The starting design is a 75-residue helical minibinder: SAEENQAMFNRMLALLRRLRNHLLGLPPEMTGEARELKAMMREIIFAIRMFAEANGIEISPEAERFLEENQELAQ

Its target is a methyltransferase domain-containing protein from Bacteroidota: MEPNKTTIAVGIFDKLANLYQERFMDVSLYADSFHTFCNAVSEPDASILEVACGPGNNTRFLLDIRPDFKIHGTDLAPAMLELARQNNPEAVFSLLDCRQINTLNQQFDAILCGFAFPYLSKTEAIQFINDASTQLLPGGILYISTMEDDNSKSDWQAGSTGDKIFMNYHEAGYLIPALESARFNLIYEDRKRYVSGEKPVTDLILIVRKTVS

Binder helices 1 and 2 lie against the target's N-terminal helical region, covering Phe13, Leu16, Tyr20 and Phe24, while the loop between them reaches target Ile165 and Met167. All structures and binding changes here are computed, not measured.

Round 1. Binder Leu37 rests against target Tyr20 and Phe24, and Phe46 against target Ile12. What does Leu37Lys/Phe46Leu do on helix 2?

Result: It scores below the start and is dropped. No reliable pose emerges, but burying lysine against aromatic rings is plausibly costly.

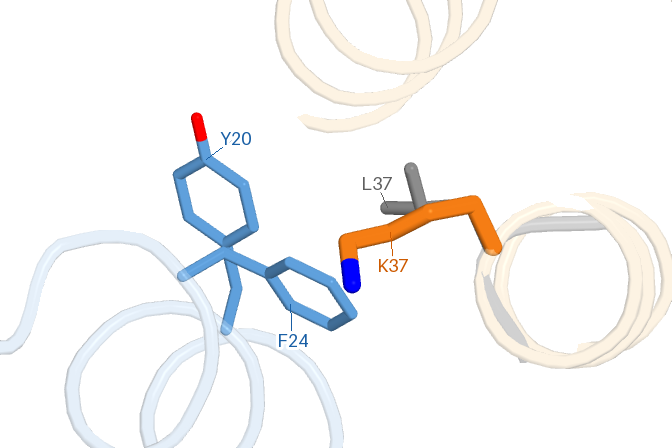
Leu37Lys overlaid on the earlier pose near Tyr20 and Phe24, with the old side chain gray, the new orange and target residues blue. Throughout, dashed lines are the polar contacts of just the one model drawn; some don't hold up in repeat predictions, and the text doesn't count them.

Round 2. Ile44, also on helix 2, meets target Phe13 and Leu16. How does Ile44Lys/Phe46Ala fare?

Result: The pair is predicted to be deleterious and is discarded. Its placement is uncertain; charge in a greasy patch or less coverage of target Ile12 could be responsible.

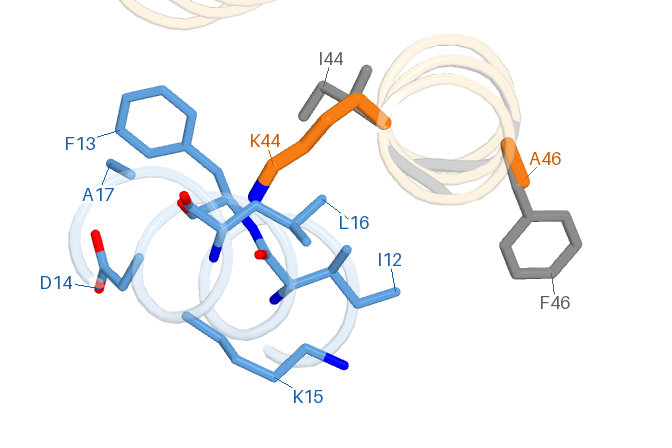
Ile44Lys/Phe46Ala overlaid on the earlier pose near target Ile12, Phe13 and Leu16.

Round 3. Asn21 on helix 1 grazes target Leu83, and loop residue Glu29 touches target Met147. What about Asn21Asp/Glu29Phe?

Result: The variant is more likely to bind, by the model, and becomes the working design. Asp21 settles against target Leu83, Phe29 meets target Tyr119, Ile165 and Met167, and binder His22 gains target Pro55 and Met80. An aromatic ring probably suits the loop's hydrophobic surroundings, though neither mutation is tested alone.

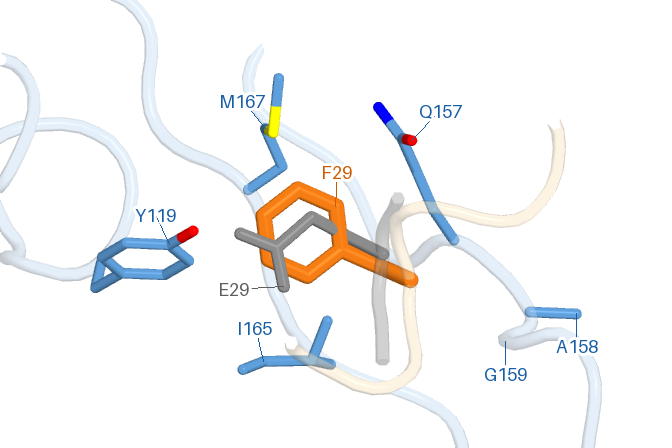
Glu29Phe near target Tyr119, Ile165 and Met167, with the old binder overlaid on the new pose.

Round 4. On helix 1, Asn5 has no lasting contact, while Arg18 now touches target Leu83 and hydrogen-bonds to Asn87. What follows from Asn5Asp/Arg18Gln?

Result: It scores above the working design and is kept. Asp5 stays free, and Gln18 lies against target Tyr20. These contacts do not explain the gain.

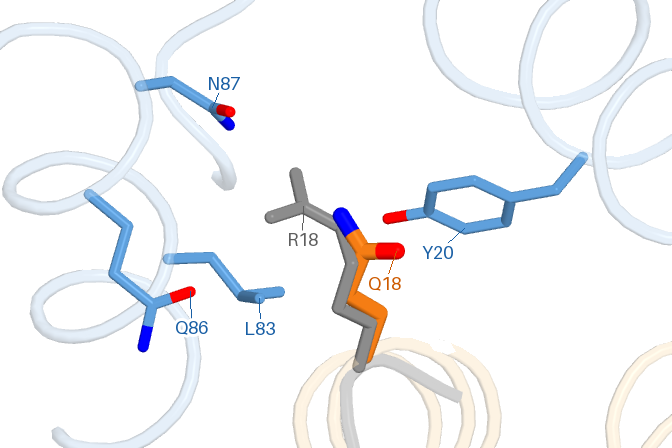
Arg18Gln with target Tyr20, Leu83 and Asn87.

Round 5. Phe29Leu/Ile44Arg alters the residues facing target Tyr119 and Phe13, respectively. What happens?

Result: The variant is far less likely to bind, by the model, and is rejected. No pose is trustworthy; losing the ring and burying a charge are both possible causes.

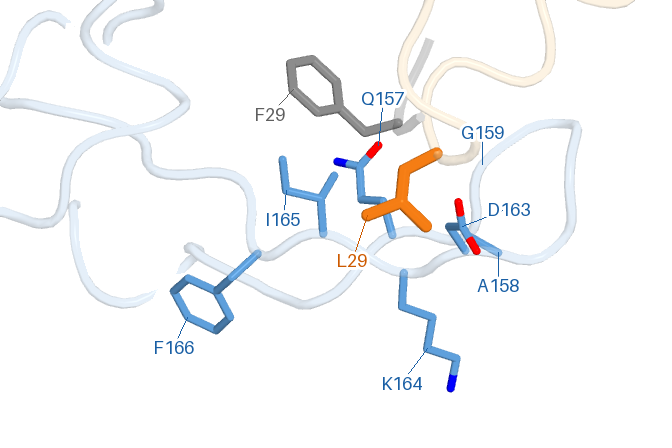
Phe29Leu overlaid on the earlier pose near target Gly159 and Ile165.

Round 6. On helix 2, Glu43 forms a salt bridge with target Lys15 and touches Leu16, while Met50 covers target Lys5, Ile8 and Ala9. How does Glu43Met/Met50Ile compare?

Result: It is predicted to be roughly neutral and is not adopted. Met43 trades the bridge for target Ile12, while Ile50 and Ala54 lose target Lys5. Gains and losses may cancel.

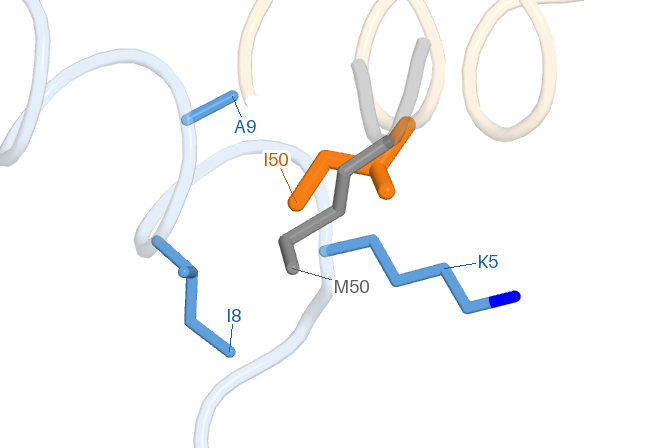
Met50Ile with target Lys5, Ile8 and Ala9.

Round 7. His22 on helix 1 hydrogen-bonds to target Tyr20, and Thr31 on helix 2 touches target Gly159 and Ser160. What does His22Leu/Thr31Tyr do?

Result: It scores below the working design, which stands. Leu22 keeps histidine's neighbours but cannot form the hydrogen bond, a plausible cost. Tyr31 also loses target Ser160, and Leu37 loses target Tyr20.

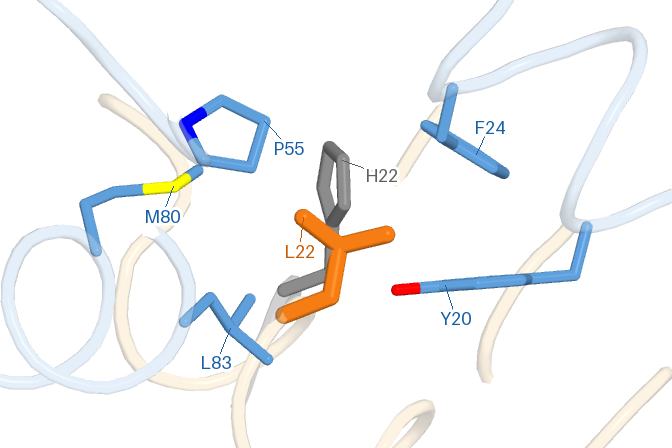
His22Leu among target Tyr20, Phe24, Pro55, Met80 and Leu83.

Round 8. Loop residue Pro28 touches target Ile165 and shares a backbone hydrogen bond with Ser160; Glu43 still pairs with target Lys15. What about Pro28Ile/Glu43Val?

Result: The pair is predicted to be strongly deleterious and is dropped. Ile28 adds target Gly159 and Met167, Val43 loses the bridge, and Phe46 leaves target Ile12. Losing proline's rigidity, or valine's poor fit in helices, may outweigh the extra packing.

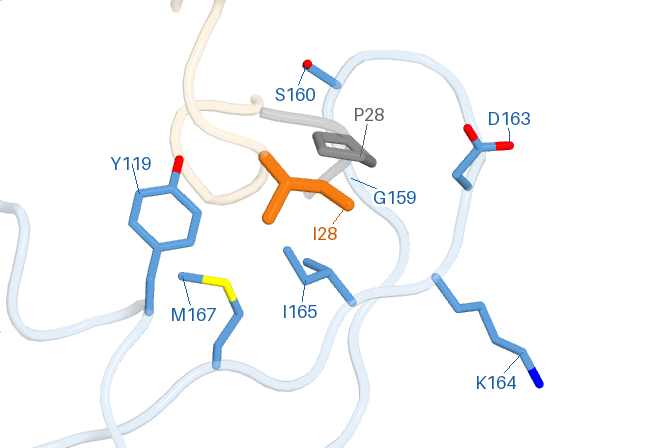
Pro28Ile with target Gly159, Ser160, Ile165 and Met167.

Round 9. Binder Glu43, Ile44 and Phe46 together contact target Ile12, Phe13, Lys15 and Leu16. How does Glu43Met/Ile44Gly/Phe46Met fare?

Result: It is predicted to be beneficial and is carried forward. Met43 lies across target Ile12 and Leu16, while Gly44 and Met46 only skim the surface. The contacts leave the gain unexplained, especially as Met43 also appeared in a neutral pair.

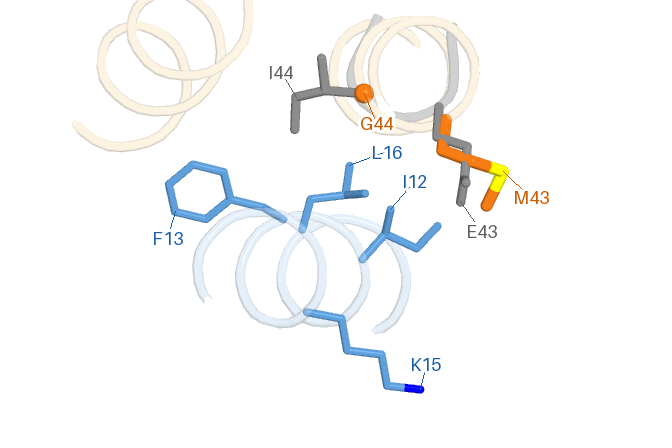
Glu43Met/Ile44Gly with target Ile12, Phe13, Lys15 and Leu16.

Round 10. Leu24 on helix 1 brushes target Ala79, and Ala63 on helix 3 has no stable contact. What does Leu24Gln/Ala63Thr do?

Result: It scores above the working design and replaces it. Contacts are unchanged and offer no explanation; perhaps polar side chains suit these peripheral sites.

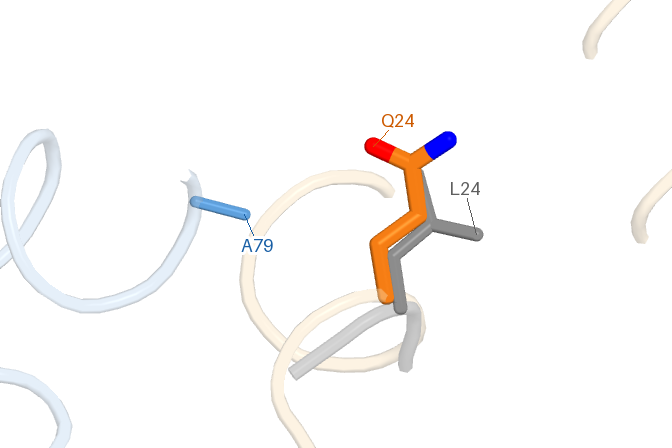
Leu24Gln beside target Ala79.

Round 11. Phe29 now nestles among target Pro118, Tyr119, Ile165 and Met167, while Gly44 grazes target Leu16. What follows from Phe29Gly/Gly44Leu?

Result: The variant is much less likely to bind, by the model, and is discarded. Leu44 reaches target Leu16, but Gly29 holds nothing, and helix 1 loses contacts with target Ala79 and Leu83. The missing ring is the likelier cause.

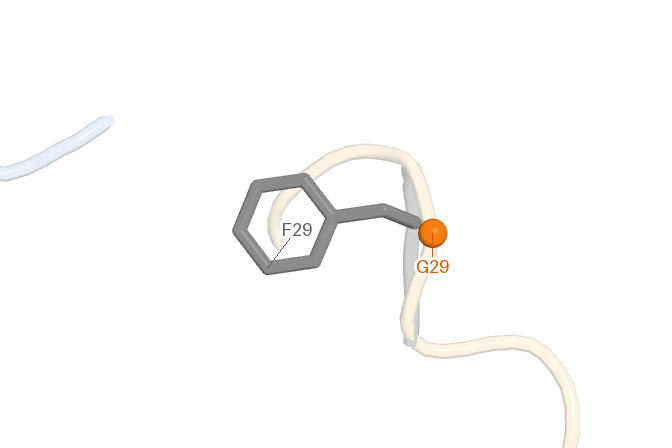
Phe29Gly, with the old binder overlaid on the new pose and no target residue close enough to draw.

Round 12. Loop residue Leu26 hardly reaches target Met80, while Phe29 occupies its hydrophobic patch. How does Leu26Phe/Phe29Leu compare?

Result: It scores far below the working design and is rejected. Phe26 takes up target Tyr119 and Ile165, and the backbone bond to target Ser160 passes from Pro28 to Leu29. The loop apparently rearranges, and the relocated ring seems unable to compensate.

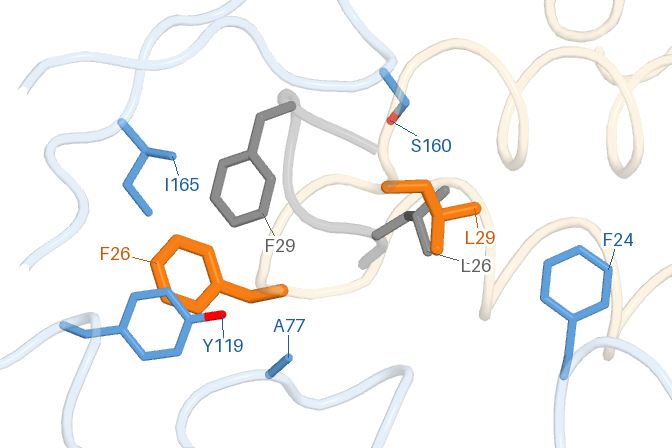
Leu26Phe/Phe29Leu near target Tyr119, Ser160 and Ile165, with the old binder overlaid on the new pose.

Round 13. Arg11 on helix 1 leans on target Phe13, and Glu36 on helix 2 forms a salt bridge with target Arg23. What about Arg11Phe/Glu36Met?

Result: The pair is predicted to be strongly deleterious and is not kept. Met36 touches target Arg23 and Phe24 without pairing charges, and target Phe13 exchanges binder positions 8 and 11 for 47 and 48. Either change could be costly.

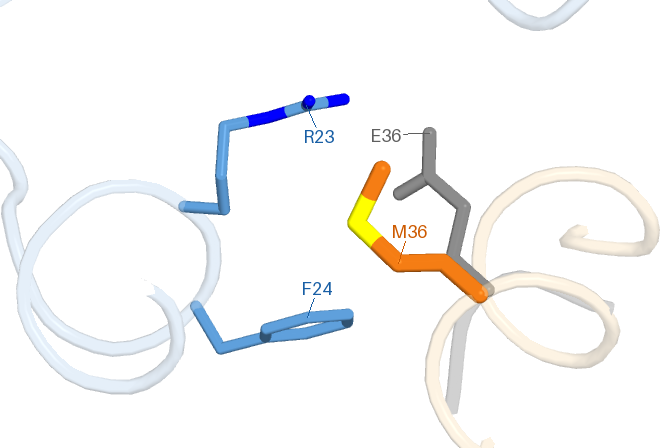
Glu36Met with target Arg23 and Phe24.

Round 14. Loop residue Pro27 rests on target Tyr119, and Ala54 on helix 2 touches target Lys5. What does Pro27Gly/Ala54His do?

Result: It scores far below the working design, which stays. His54 retains target Lys5, but Gly27 scarcely reaches target Tyr119. Glycine may make the loop too flexible.

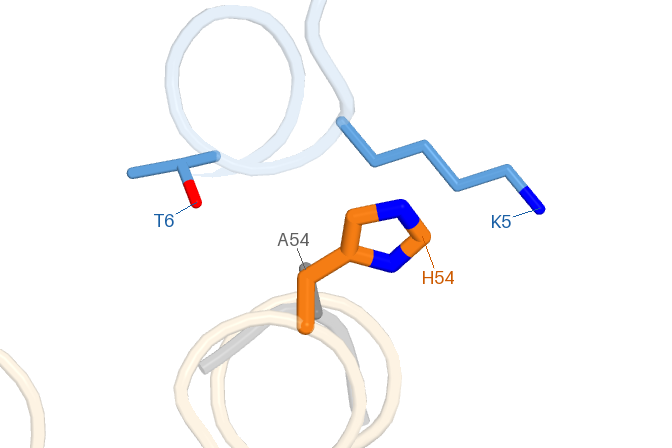
Ala54His with target Lys5 and Thr6.

Round 15. Arg11 touches target Phe13, and Pro28 engages target Tyr119, Ser160 and Ile165. How does Arg11Ser/Pro28Leu fare?

Result: The variant is less likely to bind, by the model, and is dropped. Ser11 keeps its contact, but Leu28 retains only target Ile165, which Phe29 loses. Again, proline may be shaping the loop.

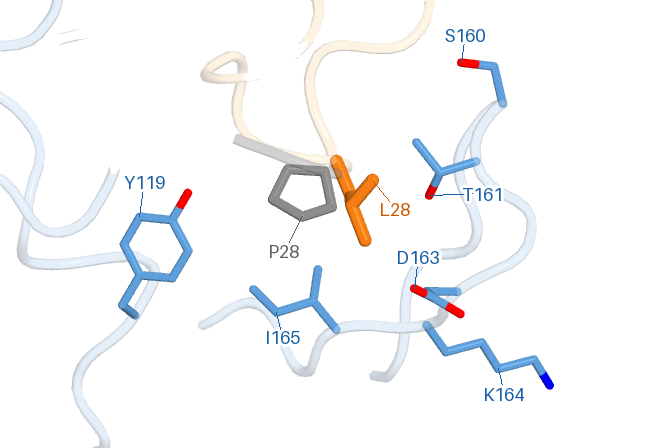
Pro28Leu with target Tyr119, Ser160 and Ile165.

The best design comes from round 10 and scores far above the start, with a confidently predicted interface. It carries Asn5Asp/Arg18Gln/Asn21Asp/Leu24Gln/Glu29Phe/Glu43Met/Ile44Gly/Phe46Met/Ala63Thr.

Its sequence is: SAEEDQAMFNRMLALLRQLRDHLQGLPPFMTGEARELKAMMRMGIMAIRMFAEANGIEISPETERFLEENQELAQ

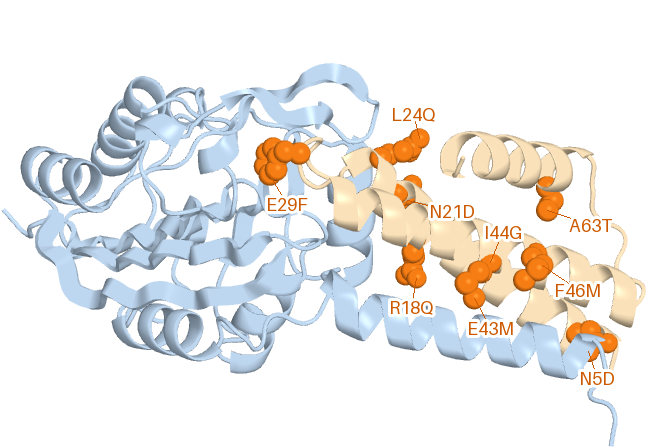
The final complex, with the target pale blue, the binder pale orange and mutated side chains as orange spheres.

The predictions favor a nonpolar binder face, including Met8, Met12, Leu15, Leu37, Met40, Met43 and Phe51, along the target's N-terminal helical region. In the loop they favor prolines at 27 and 28 and an aromatic ring at 29, against target Tyr119, Ile165 and Met167. They also favor keeping two polar links: binder His22 to target Tyr20, and binder Glu36 to target Arg23. They disfavor positive charge at binder positions 37 and 44, a smaller side chain at 29, and replacing either loop proline. Because mutations always come in groups, each preference remains an inference.